How can an antibody grip a small, acidic protein whose surface mixes charged side chains with short polar and nonpolar ones? Any polar group it covers gives up contact with water and needs a partner in return, while nonpolar groups need a close fit. The target here is an acyl carrier protein from Nocardiopsaceae. All structures and binding effects described are computed predictions, not measurements.

The target sequence: MAEPLKMEEMVEIISTCAGVDTDPVTAATHTFEELGVDSLAVMGMVTEIEHRTGRRLAEGADSSPGPTDLLDLVNGTITKEA

The starting antibody variable domains: VH: EVQLQQSGPELVQPGASVKISCKTSGYIGTLEVIHWVKQSHGKSLEWIGGIITSSGITSYKQSFKDKATLTVDKSSSTAYMELNSLTSEDSAVYYCATSRWDYWGQGTLVTVSA VL: DILLTQSPAILSVSPGERVSFSCRASQSVGKLLHWFQQRINGSPRLLIEYTSRRASGIPSRFSGSGSGTDFTLTINSVESEDIADYYCQQIKKLPFTFGSGTKLEIK

Here is the predicted structure of the unmutated complex.
């Protein structure tokens, strides 16, 4: 059973991939735009998450409006399979 | 329709603790945040902290880190705030509110008797 | 902490008048500012989110404007039911903070 990605880990990924320092409560209540995370950074975050989890995320993951939306997608609501 | 129902008023002695509940209904989101807010009589609103209901992850305003403890019971959809070592300065109405601030509990009056 | 300064502390107007509430932030919050109404013995009620977007069910006489550090809530034509305290709130940076409030009185 795969361990779900936590908001604490998402905050770390935002810091490393986007250079934006935030906290889990702020991240859980804001969009990427509101946090100052641009779409290119979100694409890099998706790549990093795929590397960490060993999974390919569903198409459109890099268009997630905010950290909550991306986290929900990662944690098993959508799986991209052939 | 989301509703937040808080526990009733508390009259307590200095030095005691109180635990306020906030039961949510009508919401199913897994990453909802419950904010807690203090309003002293005749004064503005003050954010105490927030808790992510799915994980129990918390953030606190620094001045409340030693005063308040936020928890959640996922099985009952109820968030809690415990206030410890109460003094007259803790007498206030306490509110819970949802992530986007669009739903608030009715408030819980805490009175710390002299 | 980001300080929100509301002015004036009290507004006293007649029904039908236009009224404006000021909120000034100690540093930029972009558009991440909300306005709340609180009637006597009531919970805060979200009026305007993100500077200018009316919350669900809020009458069109309420509007908001501003950006950065200077924000305004306007009631186009005040009604007696608008007697309340009004608060701004920033959600840009922890800790989230509220303004000191402006009391609206109707003559």
């Amino acid at each position: 059973m795969a361990e779900p990605l936590k908001m604490e880990e998402m905050v770390e990924i935002i810091s490393t991939c986007a250079g934006v320092d935030t906290d889990p409560v702020t991240a859980a209540t804001h969009t990427f735009e509101e946090l100052g995370v641009d779409s290119l950074a979100v694409m890099g975050m998706v790549t990093e998450i795929e590397h960490r989890t060993g999974r390919r995320l569903a198409e459109g993951a890099d268009s997630s409006p905010g950290p909550t939306d991306l986290l929900d997608l990662v944690n098993g609501t959508i799986t991209k399979e052939a | 329709e989301v509703q937040l129902q808080q526990s009733g008023p508390e009259l307590v002695q200095p030095g005691a603790s109180v635990k306020i509940s906030c039961k949510t209904s009508g919401y199913i989101g897994t990453l909802e945040v419950i904010h807690w807010v203090k309003q002293s009589h005749g004064k503005s609103l003050e954010w105490i902290g927030g808790i992510i209901t799915s994980s129990g992850i918390t953030s606190y305003k620094q001045s409340f880190k030693d005063k308040a403890t936020l928890t959640v019971d996922k099985s009952s959809s109820t968030a809690y705030m415990e206030l410890n070592s109460l003094t007259s300065e803790d007498s206030a109405v306490y509110y819970c509110a949802t992530s986007r601030w669009d739903y608030w509990g009715q408030g819980t009056l805490v009175t710390v008797s002299a | 902490d980001i300080l929100l300064t509301q002015s004036p502390a009290i507004l006293s107007v007649s029904p039908g008048e236009r009224v404006s509430f000021s909120c000034r932030a100690s540093q930029s919050v972009g558009k991440l500012l909300h306005w709340f109404q609180q009637r006597i013995n009531g919970s805060p009620r979200l009026l305007i989110e993100y500077t200018s977007r009316r919350a669900s069910g809020i009458p069109s006489r309420f509007s908001g404007s501003g950006s950065g550090t200077d924000f305004t809530l306007t009631i186009n034509s005040v009604e007696s039911e608008d007697i309340a305290d009004y608060y701004c709130q920033q959600i840009k940076k922890l800790p989230f903070t509220f303004g000191s409030g402006t009391k609206l009185e109707i003559k």

Residues are numbered sequentially along each chain, and those without a heavy-chain or light-chain label belong to the target. Each variant is built on the best design so far and compared with it, beginning with the starting design, which cannot be placed reliably on the target.

What does light-chain Ile91Thr, in CDR-L3, do to binding?

Prediction: The variant is predicted to bind more tightly, and the change is kept. A defined complex emerges, in which the threonine hydrogen-bonds to His30 through both backbone and side chain. Threonine is branched like isoleucine but smaller, and its hydroxyl probably suits the polar histidine ring.

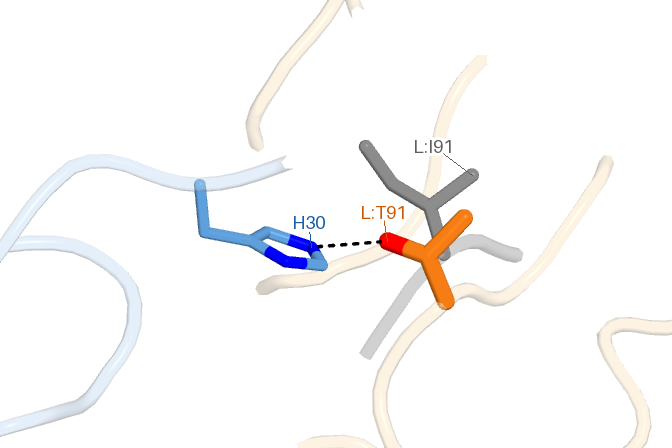
Light-chain Ile91Thr beside His30, with the old side chain gray, the new one orange and the target's residues blue. Throughout, dashed lines are the polar contacts of just the one model drawn; only those that persist from model to model count as bonds in the text.

How does heavy-chain Gly50Asp, in CDR-H2, fare?

Prediction: It is predicted to bind much more weakly, so glycine stays. The glycine only grazes Val25, and with aspartate the complex can no longer be modelled with confidence. There may be too little room, or too little water, for a carboxylate beside that nonpolar residue.

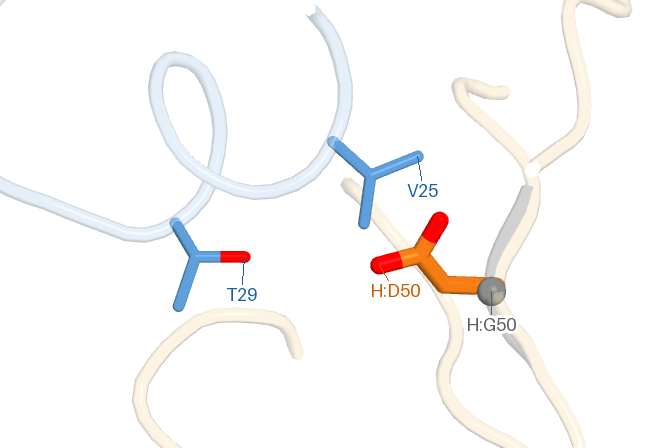
Heavy-chain Gly50Asp laid onto the earlier design's pose, near Val25 and Thr29.

What follows from light-chain Thr91Gly?

Prediction: This variant is predicted to bind far more weakly and is dropped. The hydroxyl that bonds to His30 is removed, and no reliable binding arrangement remains. Since threonine outperforms both larger isoleucine and smaller glycine, its polar tip is a likely reason.

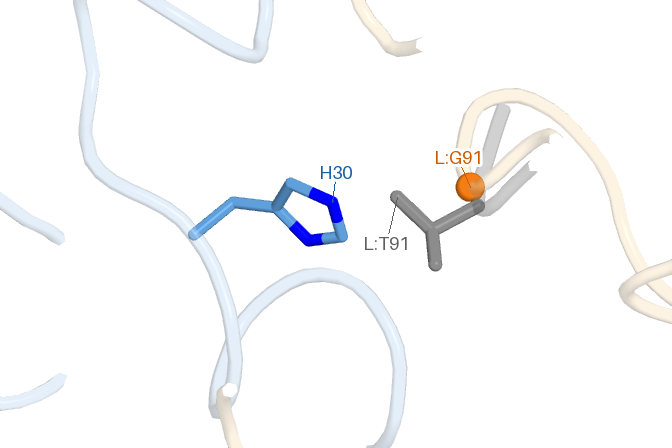
Light-chain Thr91Gly next to His30.

What is the effect of light-chain Leu32Tyr, in CDR-L1?

Prediction: The antibody is predicted to bind much more weakly, so leucine remains. Leucine rests against His30 and Glu34, whereas tyrosine leaves the antibody's placement uncertain. The longer, rigid ring may not fit the same space.

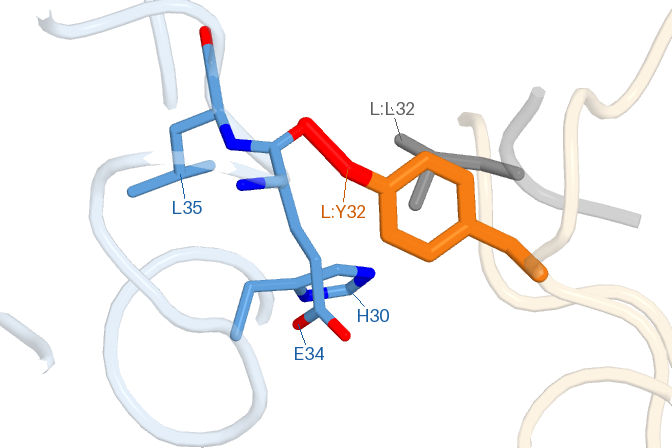
Light-chain Leu32Tyr with His30, Glu34 and Leu35.

How does binding respond to heavy-chain Arg100Gln, in CDR-H3?

Prediction: With glutamine the design is predicted to bind far more weakly, and arginine is retained. Arginine forms a salt bridge with Glu34 and a hydrogen bond to the Thr29 backbone; the variant yields no dependable complex. Glutamine can donate hydrogen bonds, but it is neutral and shorter, which plausibly explains the loss.

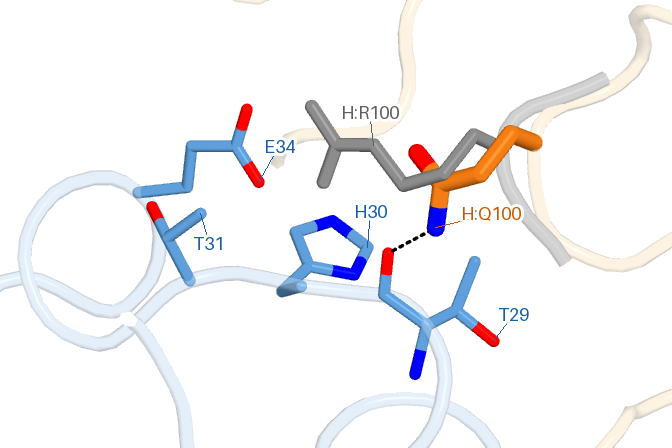
Heavy-chain Arg100Gln near Thr29, His30, Thr31 and Glu34.

What happens with heavy-chain Ser55Glu, in CDR-H2?

Prediction: The variant is predicted to bind more tightly and becomes the best design so far. Serine has no lasting contact with the target, while glutamate lies against Lys6 and Met7 and hydrogen-bonds to the Met7 backbone. Its extra length appears to bring an acceptor within reach of the backbone NH. The lysine's positive charge may help, although no salt bridge is seen.

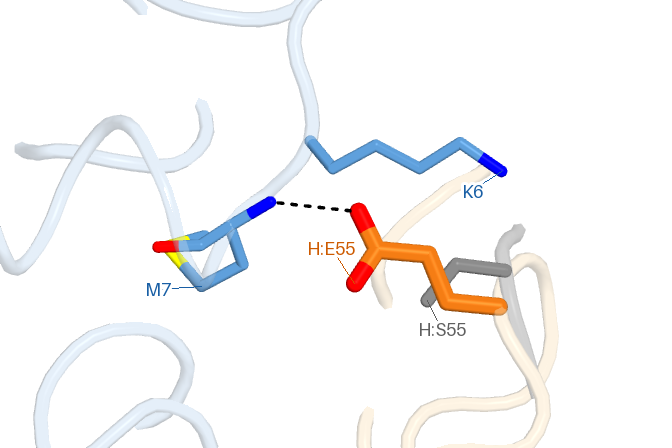
Heavy-chain Ser55Glu beside Lys6 and Met7.

How does heavy-chain Arg100Asp compare?

Prediction: It is predicted to bind much more weakly and is set aside. Without the arginine that links to Thr29 and Glu34, the antibody has no well-defined position. Aspartate removes the positive charge and may also repel Glu34.

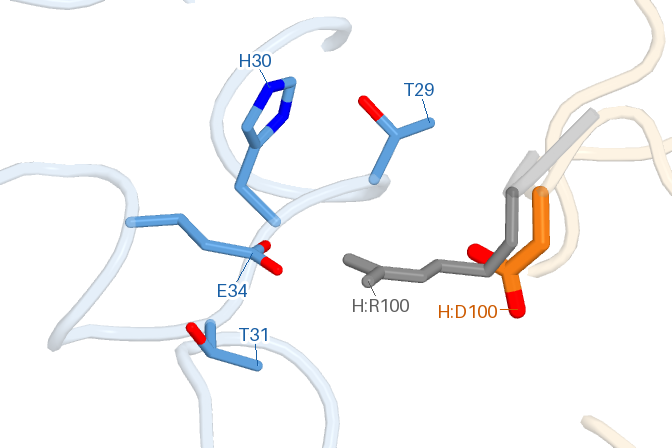
Heavy-chain Arg100Asp with Thr29, His30, Thr31 and Glu34.

What does heavy-chain Arg100Met do?

Prediction: This variant is also predicted to bind far more weakly, so arginine stays. Methionine is long and flexible but cannot reproduce the bonds to Glu34 and Thr29, and again no trustworthy complex results. All three replacements point to a need for arginine's charged, hydrogen-donating end.

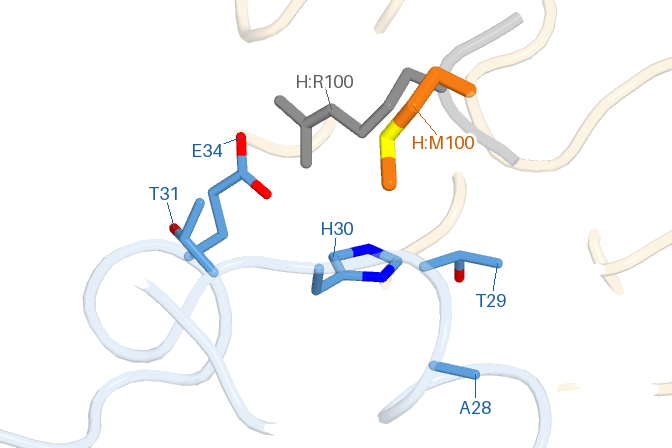
Heavy-chain Arg100Met near Ala28, Thr29, His30, Thr31 and Glu34.

What comes of light-chain Tyr50His, in CDR-L2?

Prediction: The variant is predicted to bind about as tightly, and the change is not adopted. Tyrosine touches Glu33 and Glu34, while the smaller histidine ring touches only Glu34. The Glu33 contact therefore seems to contribute little.

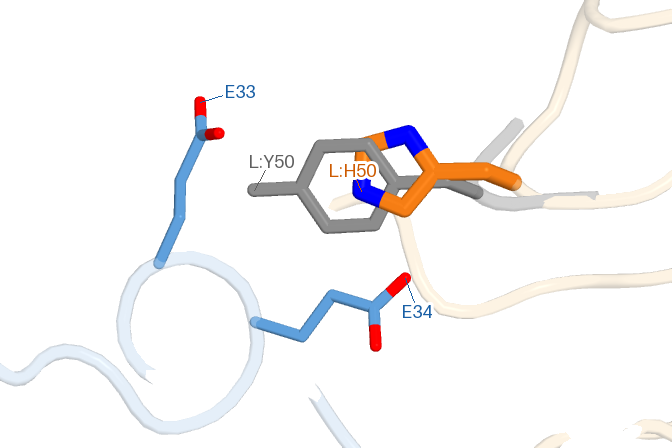
Light-chain Tyr50His beside Glu33 and Glu34.

How does heavy-chain Ser99Gly, in CDR-H3, affect binding?

Prediction: The design is predicted to bind more tightly, and glycine is carried forward. Serine sits against Thr29, which glycine hardly reaches. Contacts of heavy-chain Val33 with Ala28 and of heavy-chain Glu55 with Met7 also lapse, though the hydrogen bond to the Met7 backbone persists. The contacts do not explain the gain; glycine might let the loop adopt a less strained shape.

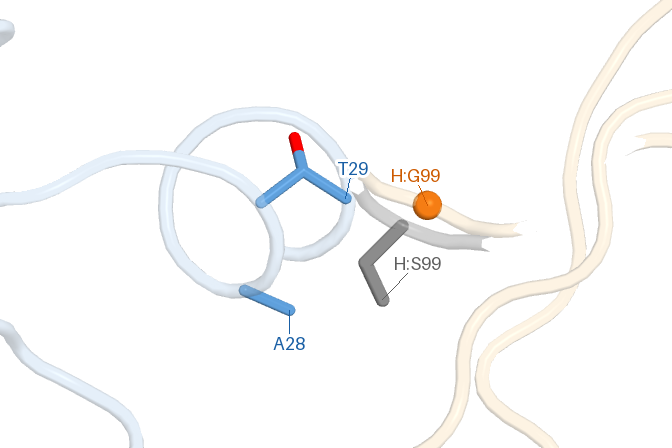
Heavy-chain Ser99Gly near Ala28 and Thr29.

What happens when heavy-chain Glu55Ser is combined with light-chain Lys31Ser and Thr91Gly?

Prediction: The combination is predicted to bind much more weakly and is discarded. Heavy-chain position 55 lets go of Lys6 and Met7, and light-chain position 91 loses its bonds to His30, merely brushing Thr26. Light-chain position 31, in CDR-L1, has no stable contact before or after.

Elsewhere, heavy-chain Thr30 loses its hydrogen bond to Asp72, and light-chain Leu32 leaves His30 and Glu34. Heavy-chain Val33 now meets Val25, heavy-chain Arg100 leans on Thr29, and light-chain Tyr50 hydrogen-bonds to His30, apparently without compensating. The earlier variants make heavy-chain Glu55Ser and light-chain Thr91Gly likely contributors, but their shares cannot be separated.

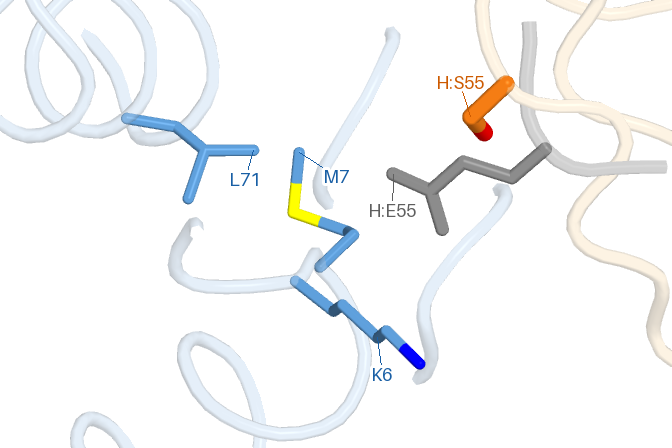
Heavy-chain Glu55Ser with Lys6, Met7 and Leu71.

What happens when heavy-chain Leu31Asn and Ile57Tyr are combined with light-chain Phe96Tyr?

Prediction: This combination is predicted to bind more tightly, and all three changes are kept. In CDR-H1, asparagine preserves leucine's contact with Thr68 and adds a hydrogen bond to Asp72. In CDR-H2, tyrosine covers Glu8 and Pro24 as isoleucine does, and extends to Val25. In CDR-L3, tyrosine keeps phenylalanine's contact with Thr26 and adds hydrogen bonds to that residue's side chain and backbone.

Heavy-chain Glu55 also settles against Met7 again, while the backbone of light-chain Thr91 loses its bond to His30. Each change retains existing packing and adds to it, a plausible source of the gain, but none can be credited alone.

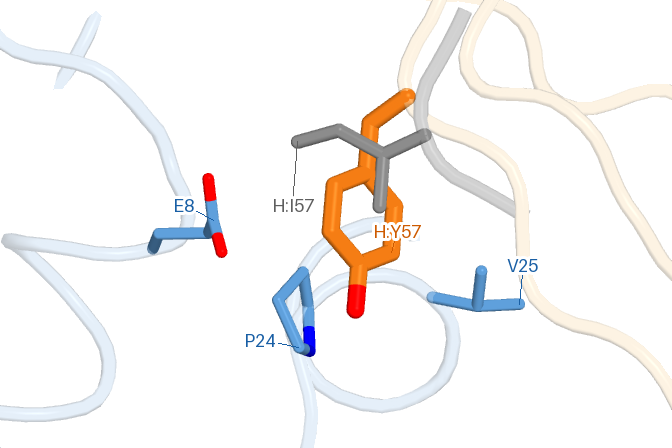
Heavy-chain Ile57Tyr beside Glu8, Pro24 and Val25.

How does heavy-chain Glu55Trp fare?

Prediction: It is predicted to bind more weakly, so glutamate remains. Tryptophan still touches Lys6 and Met7 and also reaches Leu71, but the hydrogen bond to the Met7 backbone disappears. Heavy-chain Ile52 comes away from Met7 and Ala28, and heavy-chain Thr30 loses its bond to Asp72. The larger surface seems unable to make up for a missing acceptor and disturbed neighbours.

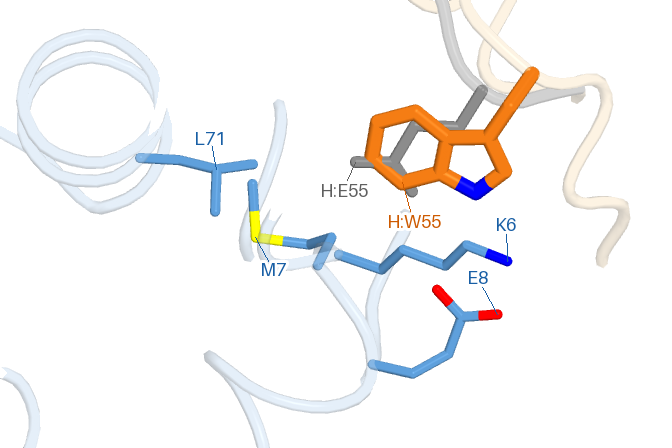
Heavy-chain Glu55Trp near Lys6, Met7, Glu8 and Leu71.

What is the effect of heavy-chain Val33Ser, in CDR-H1?

Prediction: The variant is predicted to bind far more weakly, and valine stays. Valine fits against Thr29, which serine scarcely contacts. Light-chain Tyr96 also loses its packing with Thr26 and its bond to that residue's backbone. This suggests that valine's branched, nonpolar bulk supports the fit beyond its own contact.

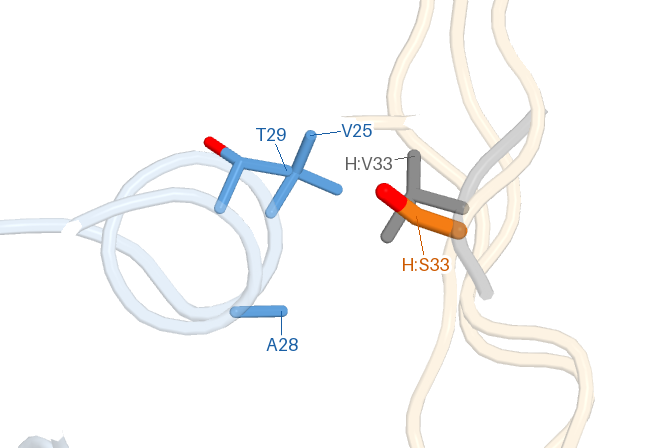
Heavy-chain Val33Ser with Val25, Ala28 and Thr29.

What follows from heavy-chain Tyr57Val?

Prediction: The antibody is predicted to bind more weakly, so tyrosine is retained. The ring spans Glu8, Pro24 and Val25, whereas valine reaches only Pro24, and light-chain Tyr96 loses its bond to the Thr26 backbone. Valine is probably too short to cover this patch.

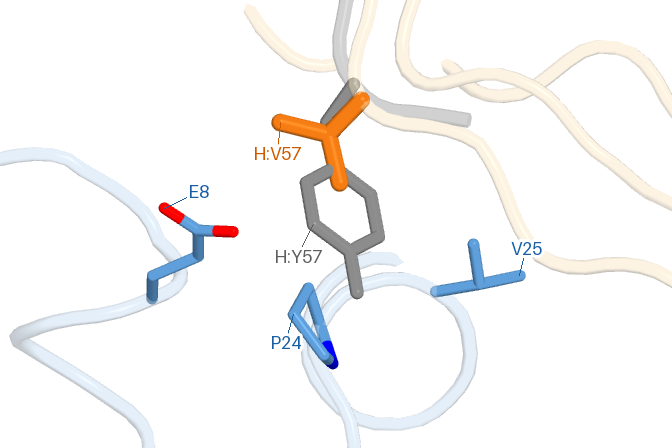
Heavy-chain Tyr57Val beside Glu8, Pro24 and Val25.

What do heavy-chain Gly29Leu, Glu55Ser and Tyr57Ile do together?

Prediction: The variant is predicted to bind more weakly, and none of the changes is kept. Heavy-chain position 29, in CDR-H1, makes no persistent contact with either side chain. Serine gives up Lys6 and Met7, including the backbone bond, and isoleucine holds Glu8 and Pro24 but not Val25. Heavy-chain Thr30 also loses its bond to Asp72. These losses could account for the result, though no single change is isolated.

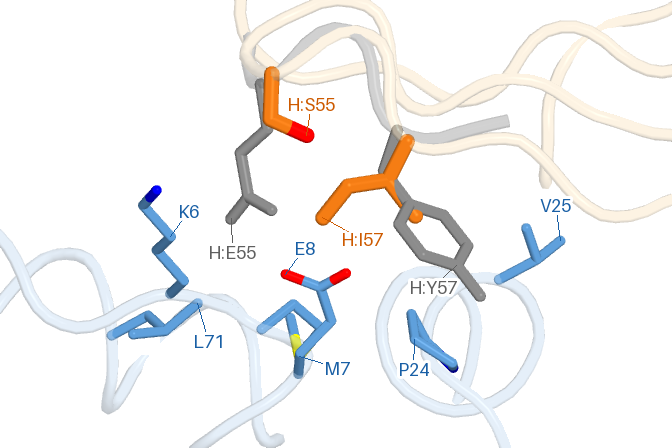
Heavy-chain Tyr57Ile and Glu55Ser with Lys6, Met7, Glu8, Pro24, Val25 and Leu71.

The best design overall carries heavy-chain Leu31Asn, Ser55Glu, Ile57Tyr and Ser99Gly, with light-chain Ile91Thr and Phe96Tyr. It is predicted to bind much more tightly than the starting design, through a confidently modelled interface.

Its sequence: VH: EVQLQQSGPELVQPGASVKISCKTSGYIGTNEVIHWVKQSHGKSLEWIGGIITSEGYTSYKQSFKDKATLTVDKSSSTAYMELNSLTSEDSAVYYCATGRWDYWGQGTLVTVSA VL: DILLTQSPAILSVSPGERVSFSCRASQSVGKLLHWFQQRINGSPRLLIEYTSRRASGIPSRFSGSGSGTDFTLTINSVESEDIADYYCQQTKKLPYTFGSGTKLEIK

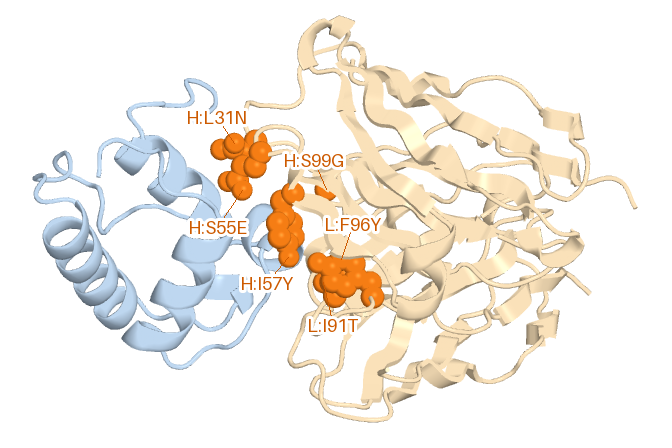
The whole final complex, with the target pale blue, the antibody pale orange and the side chains that differ from the start as orange spheres.

Against this target, the predictions favor well-placed polar partners along the stretch from Thr26 to Glu34. The clearest preferences are heavy-chain Arg100, for Glu34 and the Thr29 backbone, and the small hydroxyl-bearing light-chain Thr91, for His30. Light-chain Leu32 and a ring at light-chain position 50 flank Glu34. The modelled interface also includes a salt bridge from light-chain Arg53 to Glu34, and hydrogen bonds from light-chain Tyr96 to Thr26 and from heavy-chain Thr30 and Asn31 to Asp72, although their separate contributions are untested.

Elsewhere on the heavy chain, the predictions favor a long hydrogen-bond acceptor at position 55 for the Met7 backbone, a broad ring at 57 over Glu8, Pro24 and Val25, a compact nonpolar side chain at 33 against Thr29, and glycine at 50 and 99. They disfavor replacing heavy-chain Arg100, removing the hydroxyl of light-chain Thr91, shrinking heavy-chain positions 33 or 57, placing aspartate at heavy-chain position 50, and putting a bulky ring at light-chain position 32 or heavy-chain position 55.